# A helical minibinder against an Anaerostipes GGDEF domain

The starting design was a 72-residue minibinder with three helices, the second and third of which lay against a GGDEF domain-containing protein from Anaerostipes.

Target sequence: MNFIIIYYLVINYKNINDLKEIAYMDSLTGLKNRNSLFHEAQELIRKNQRFYLIFIDLDCFKQVNDLYGHLAGDEYLCVFAGKTEKFLKNQGMLYRMSGDEFICLFMGKAPEEFLEKLSHLSFSVTDCYIPFKGCSAGSAVFPDDCLSLDKPISLADKKMYRKKNKKHSC

Starting binder sequence: SLDDAPEPVRELFRERRRVVRELPPEERRMAERAFDFAEEVAPHLPEEQALALILVVDRALEAVFEAKRARQ

Co-folded model of the target and the binder:
Amino acid sequence: MNFIIIYYLVINYKNINDLKEIAYMDSLTGLKNRNSLFHEAQELIRKNQRFYLIFIDLDCFKQVNDLYGHLAGDEYLCVFAGKTEKFLKNQGMLYRMSGDEFICLFMGKAPEEFLEKLSHLSFSVTDCYIPFKGCSAGSAVFPDDCLSLDKPISLADKKMYRKKNKKHSC
Amino acid sequence: SLDDAPEPVRELFRERRRVVRELPPEERRMAERAFDFAEEVAPHLPEEQALALILVVDRALEAVFEAKRARQ
């Protein structure tokens, strides 16, 4: 009786997909979550693919929650996520890391247009007329062009980041 | 876990975490989460790529903090 077997396979396939959605997607914004970022960044880095790592933090988001409540804050996040994802188009992926923190893996050659659009982003949450209070973003390129010049990082060079700083100099 | 990572990777994380602990609270929390992400990824990478990731995270954090300070 193939119908019962087919039905069971369909139910198991659906359950597996639902679990994947929970594991890899942010249920509020529909963006990929921290687990997705972990695995996808690992893949890019293992292949030594060049990409920009972009950190994005919403300015004054605690105030939005404090003044207007968590429902308004949730809508604020969803609007931000949707507009920011639209700016990326096919050049990268946007991930929600925590409350008001986002990361973008940008595979395009120049993120400056995206960052410019982000810096001019404007919207209001329609139900409460809450204006967007801005965000702060910073980027760096993997694997860092400075590190790829001529040599791998040596143990001595790595110890220079600790800096034998002037514990005794002023 | 970092226990399985090469010593140079572990030392670079320790150095960056020391710097992070001296940041203002708002910056510190973001930096701690960023290095938590890097610590999850780095043990699964070849040494050179793990070190590059830590440095890229550090540079991106510096850039976002500069942007935040400029807006104040």

At the centre of the interface, binder M30, A34, V57, A60 and L61 surrounded F55, an aromatic residue on a target strand. To one side, binder F37, V41, L45 and Q49 met the target helix bearing F38 and I45. To the other, binder R33, K68 and R71 formed salt bridges with target E101, D57 and D59, respectively. All structures and mutation effects described here were computed, not measured.

## Helix 3 at the interface and helix 1 beyond it

The first mutant, A52M, was a much poorer predicted binder than the starting design, which remained the incumbent, the best design so far. Binder A52, on helix 3, had rested against target F142, and with methionine there the binder could not be placed reliably. The longer side chain may have lacked room, however well it suited an aromatic neighbour chemically.

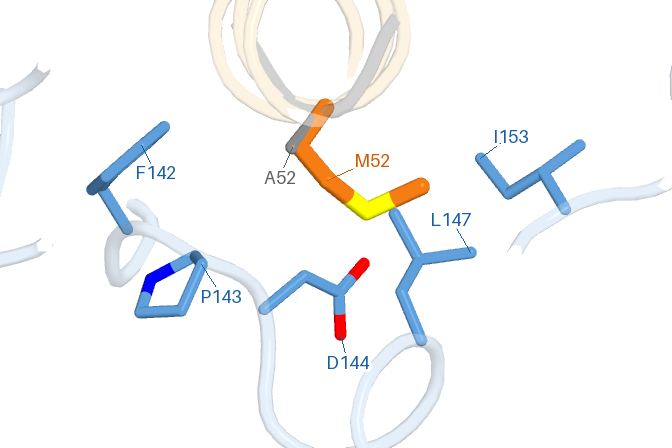
A52M is overlaid on the earlier pose near target F142 and P143, with the old side chain gray, the new one orange and target residues blue. Throughout, dashed lines are the polar contacts of just the one model drawn; only those that persist from model to model count as bonds in the text.

E15M made neither a better nor a poorer predicted binder and was not kept. At this helix 1 position, neither the glutamate nor the methionine made a lasting contact with the target, so removing the charge apparently cost the interface nothing.

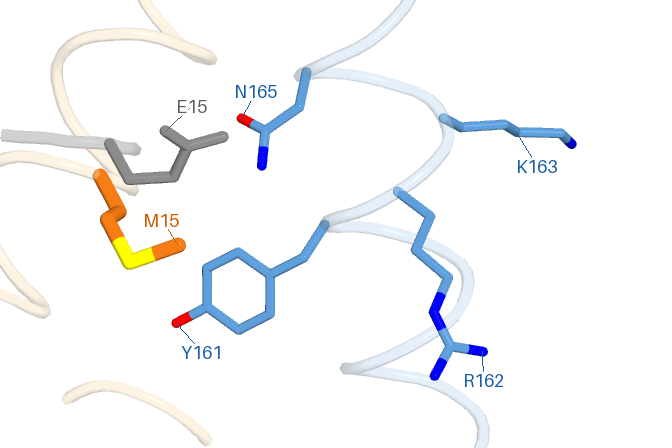
E15M is shown with target Y161, R162, K163 and N165.

With A60L, the design became a far poorer predicted binder. The binder's alanine, midway along helix 3, had touched target F55, while the leucine mutant yielded no dependable arrangement of the complex. Alanine lets a helix approach a sheet closely, and leucine probably obstructed that approach.

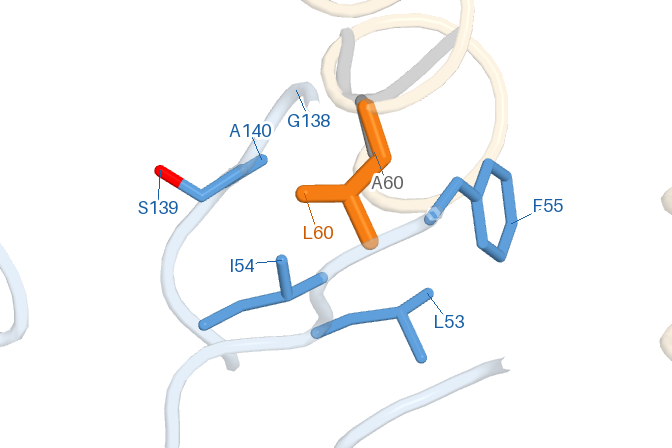
A60L is laid onto the earlier pose beside target L53, F55 and S139.

Q49I also produced a much poorer predicted binder. Near the start of helix 3, binder Q49 had lain against target I45 and hydrogen-bonded to its backbone. An isoleucine side chain cannot make that bond, and the mutant's placement became uncertain, suggesting that the amide helped anchor this end of the helix.

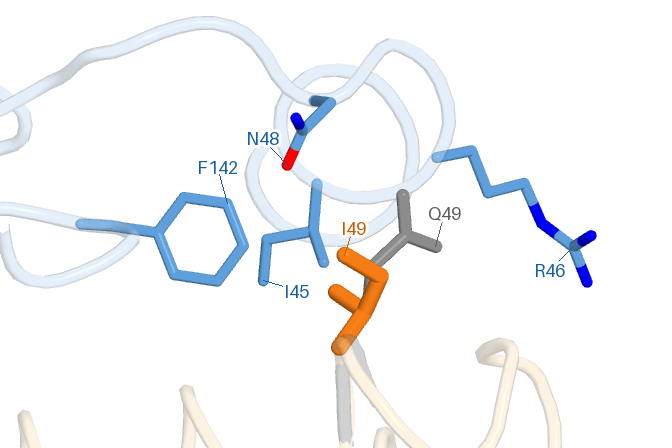
Q49I is superimposed on the earlier pose near target I45, R46 and N48.

## Around the margins of the central patch

A31G gave a far better predicted binder and became the incumbent. Neither residue at this helix 2 position was in steady contact with the target. Elsewhere, binder F37 and V57 both gained contact with target L53, while binder E26 came close to the similarly charged target D57. Removing a methyl group may have let the helices settle differently and extend the hydrophobic interface, though the contacts offered no direct explanation.

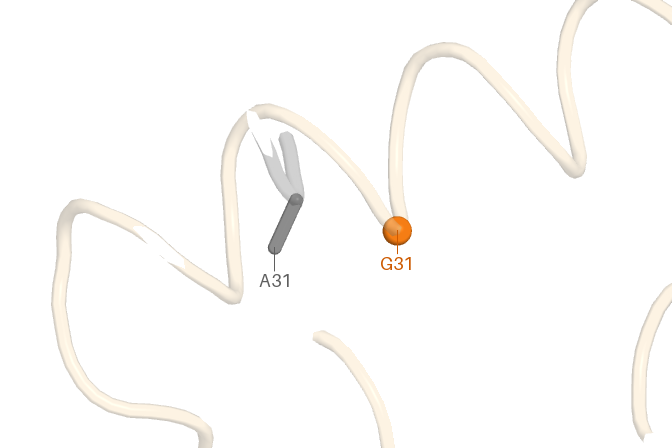
A31G is shown with no target residue close enough to be drawn.

The R59Y mutant was a much poorer predicted binder than this new incumbent. On helix 3, binder R59 had contacted target D145 and L149 and hydrogen-bonded to S148. Tyrosine instead touched target S154 and hydrogen-bonded to the backbone of P152. Binder V19 also reached target A156 and binder E62 formed a salt bridge with target K158, but binder V57 lost target L53. The new peripheral contacts apparently could not compensate for losing a positive side chain beside an aspartate and some central packing.

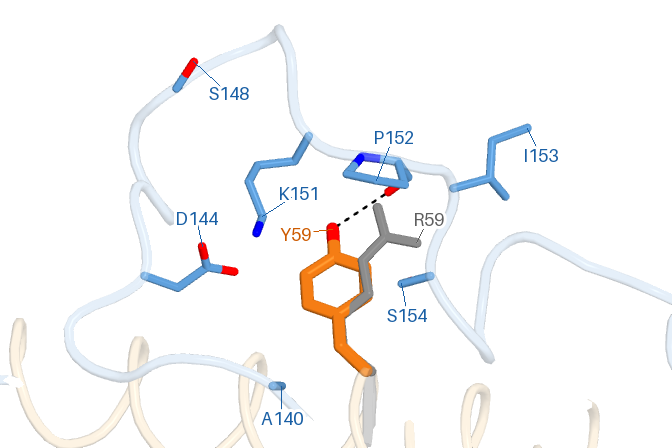
R59Y appears with target S148, P152, I153 and S154.

L23I yielded a better predicted binder and was carried forward with A31G. The residue lay in the binder loop before helix 2, where neither isomer held a consistent target contact. Binder V64 gained contact with target G138, and binder E26 no longer sat close to target D57. Relief of that repulsion was a plausible, if indirect, reason for the gain.

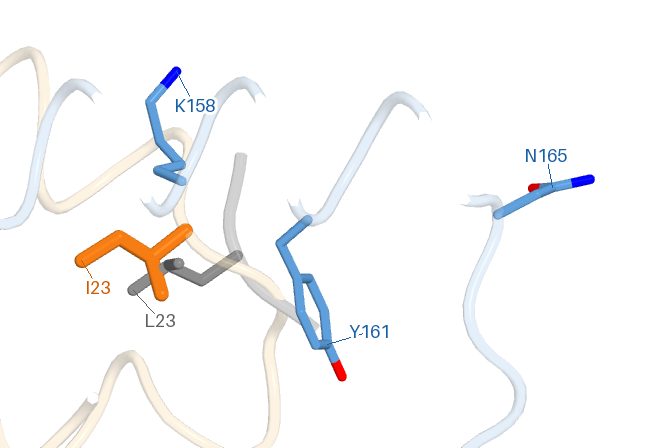
L23I is shown with target K158, Y161 and N165.

## Helix 2 and the loop after it

M30F left the design a far poorer predicted binder. Binder M30 had fitted against target F55 and E101, and phenylalanine kept both while adding target I56 and D57. A rigid ring between acidic side chains may have fitted less comfortably than flexible methionine. Touching more residues need not mean complementing them better.

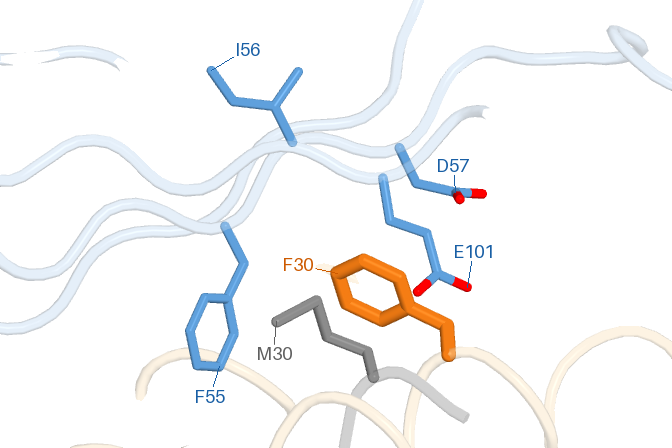
M30F is drawn among target F55, I56, D57 and E101.

As a predicted binder, H44E was about level with the incumbent, which stayed in place. The binder's loop histidine had touched target Q42, whereas glutamate formed a salt bridge with target R46. Binder E40 also paired with target R34, but binder V19 and R59 lost their contacts with target L155 and D145, respectively. Salt bridges at an interface's edge compete with water, and any benefit here may have been offset by those losses.

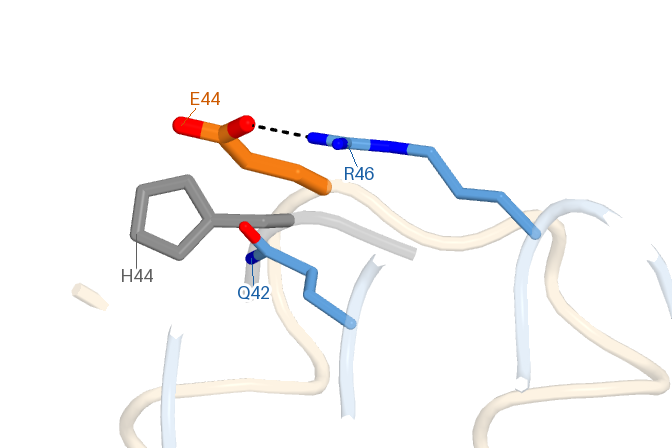
H44E is shown beside target Q42 and R46.

## The strand carrying target F55 and D57

V64Y made a better predicted binder and joined A31G and L23I in the incumbent. On helix 3, binder V64 had contacted target F55, A137 and G138. Tyrosine lay against target D57 and S136 and hydrogen-bonded to D57. Binder I23 also gained target Y161, and binder M30 gained target I56. The larger side chain may have filled this more polar stretch better, although this mutant alone could not separate size from hydrogen bonding.

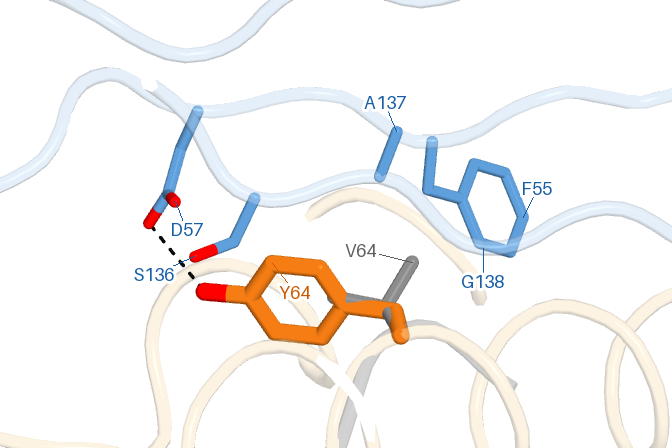
V64Y appears with target F55, D57, S136, A137 and G138.

Tried again on this incumbent, M30F gave a poorer predicted binder. Binder M30 now touched target F55, I56, D57 and E101, and the ring added target I103. Binder A52 gained target F142, while binder R29 lost target E101. A loss in both backgrounds strengthened the inference that this site suited a flexible chain better than an aromatic ring.

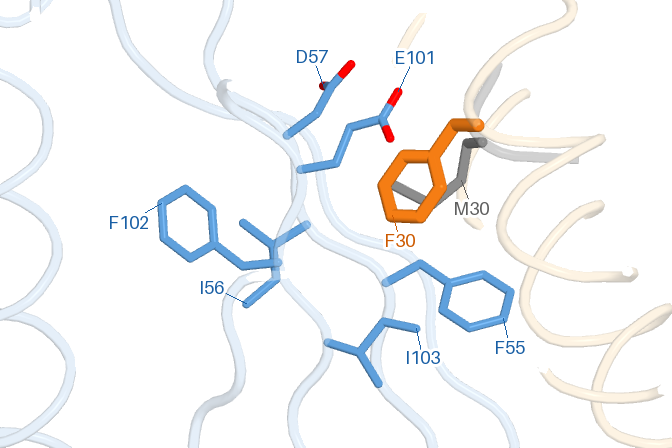
M30F is shown with target F55, I56, D57, E101 and I103.

## The end of helix 3 and the helix 1 flank

A67Q was about as good a predicted binder as the incumbent and was not adopted. Binder A67 had only grazed target S136 and A137. Glutamine made fuller contact with S136 and hydrogen-bonded to the backbone of A137, which binder Y64 now touched too. However, binder R71 lost its contact with target G134 and its hydrogen bond to the target K133 backbone, so one attachment seemed to replace another.

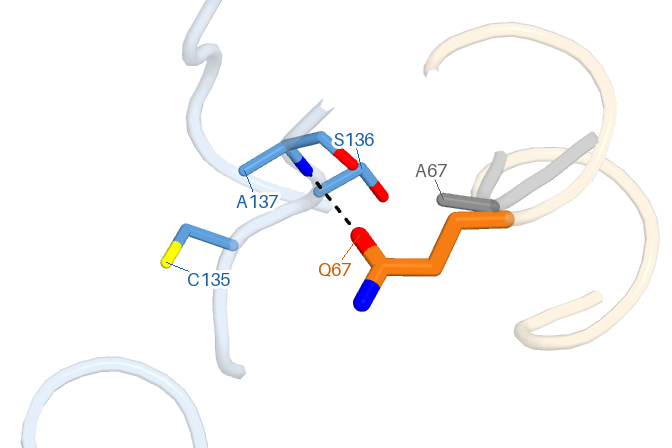
A67Q is drawn beside target C135, S136 and A137.

R69F likewise gave a comparable predicted binder, leaving the incumbent unchanged. The binder's arginine had brushed target K159 and Y161, while phenylalanine leaned on target K164, whose long aliphatic stem could suit a ring. Binder R71 lost its packing against target D59 and G134 and its bond to the K133 backbone, perhaps cancelling any gain.

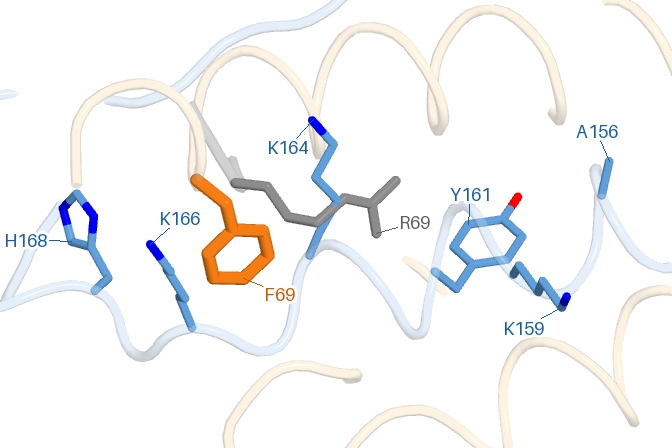
R69F is shown with target K159, Y161 and K164.

The R18V mutant was a much poorer predicted binder. Neither residue at this helix 1 position steadily engaged the target. Binder D36 gained a salt bridge with target R34, binder A60 gained target L53, and binder I23 lost target Y161, none of which readily explained so large a drop. Valine is less favorable in helices than arginine, so the cost may have lain in the binder's own fold.

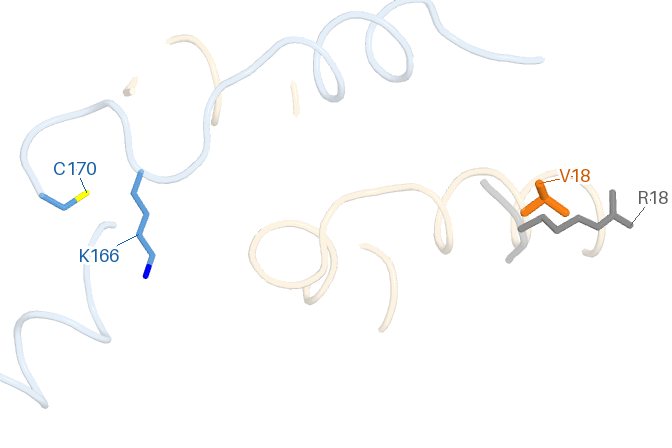
R18V appears with target K166 and C170.

## Along the contact face of helix 3

Q49E resulted in a far poorer predicted binder. Binder Q49 had still been touching target I45 and bonding to its backbone, and the mutant could not be positioned with any certainty. Glutamate has nearly the shape of glutamine but is charged and cannot donate a hydrogen bond. Together with Q49I, this pointed to the amide donor as the likely requirement.

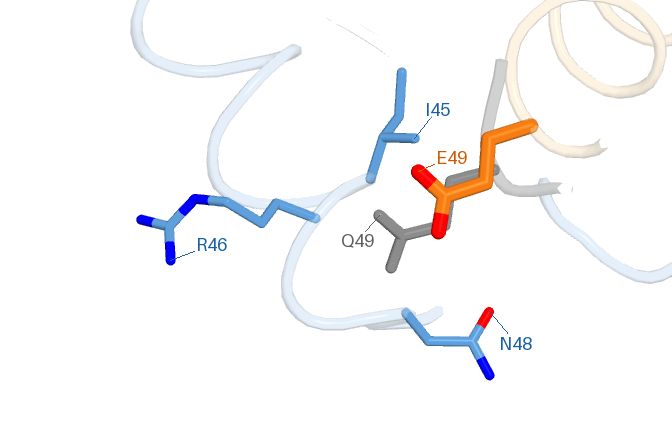
Q49E is overlaid on the earlier pose near target I45, R46 and N48.

With A60V, the design was no better or poorer a predicted binder, and alanine was retained. Binder A60 had contacted target F55 and S139, whereas valine met target L53, F55, G138 and A140. Binder F37 gained target I103, binder A52 gained target F142, and binder Q49 bonded to the target R46 backbone. Binder M30 and V56 lost target I56 and P143, respectively. The interface appeared to absorb a little extra bulk without profiting from it.

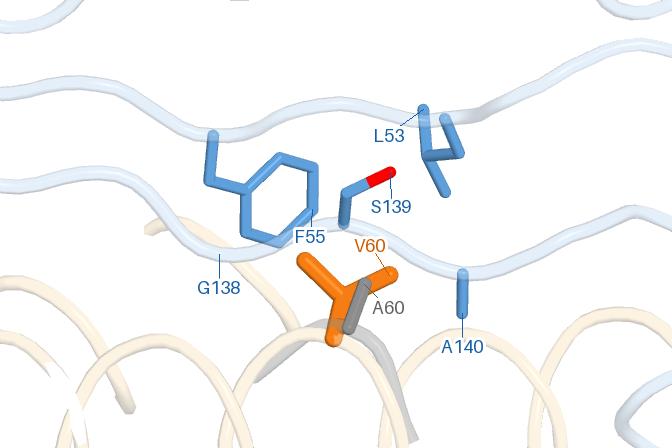
A60V is drawn among target L53, F55, G138 and A140.

A60L, repeated in this background, was again a much poorer predicted binder. This time the complex could be modelled, and leucine kept the alanine's contacts with target F55 and S139 while adding target L53. But binder M30 lost target I56 and E101, and binder V57 lost target F55. Leucine reaches farther than valine and probably wedged neighbouring side chains away from the sheet.

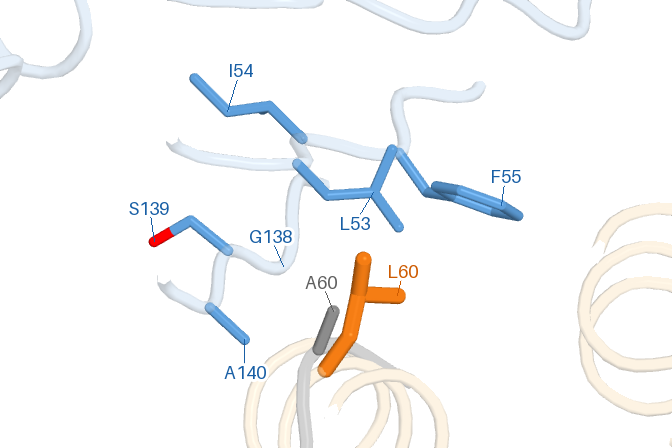
A60L is shown with target L53, F55 and S139.

Y64L gave a predicted binder on a par with the incumbent, so tyrosine stayed. Leucine contacted target S136 and A137, giving up the tyrosine's contact and hydrogen bond with target D57. Binder M30 also lost target D57, binder R33 lost its packing against target E101, and binder K68 lost a salt bridge with target D59. The hydrogen bond therefore seemed dispensable, and reaching farther than valine may have been what mattered.

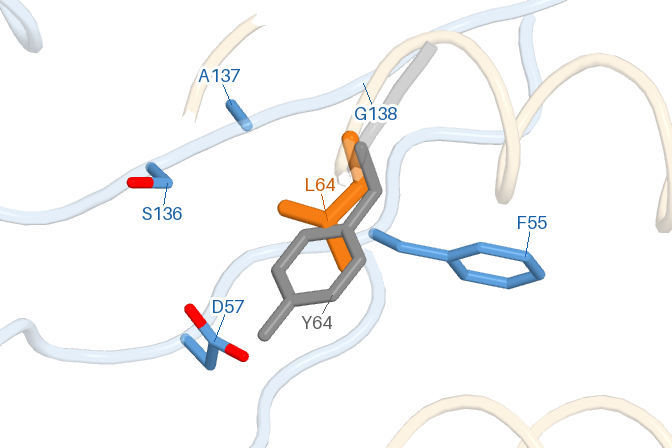
Y64L appears beside target D57, S136 and A137.

## The whole interface

The best design overall carried L23I, A31G and V64Y, and was a far better predicted binder than the starting design, with a confidently modelled interface.

Final binder sequence: SLDDAPEPVRELFRERRRVVREIPPEERRMGERAFDFAEEVAPHLPEEQALALILVVDRALEAYFEAKRARQ

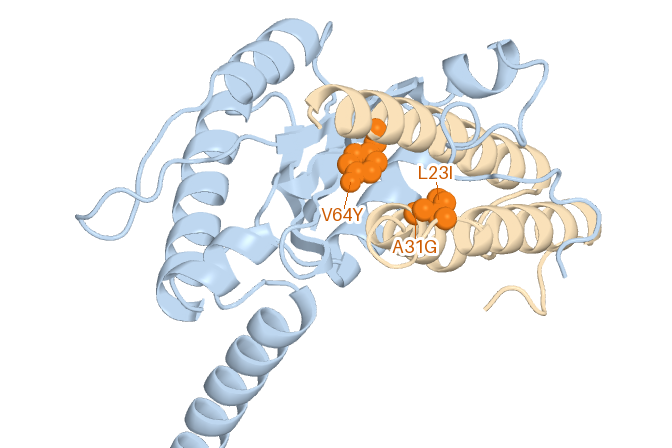
The final complex is shown with the target pale blue, the binder pale orange and the changes L23I, A31G and V64Y as orange spheres.

The predictions favored a close hydrophobic fit over target F55 and L53, supplied by binder M30, A34, F37, V56, V57, A60 and L61. Within that patch, they preferred flexible methionine to phenylalanine at binder position 30, and accepted alanine or valine, but not leucine, at 60. Toward the start of helix 3, they favored glutamine at 49, able to bond to the backbone of target I45, and alanine over methionine at 52.

Around this centre, the favored design set binder R33, R59, K68 and R71 against acidic target residues, although only R59 among these was tested. Binder position 64 accepted tyrosine or leucine about equally. Glycine at 31 and isoleucine at 23 helped without steady target contacts when introduced, and arginine was strongly preferred to valine at 18, so supporting positions mattered too. The predictions argued against crowding the tightly fitted sites, removing the Q49 amide, or counting on an extra peripheral salt bridge or hydrogen bond to improve the design.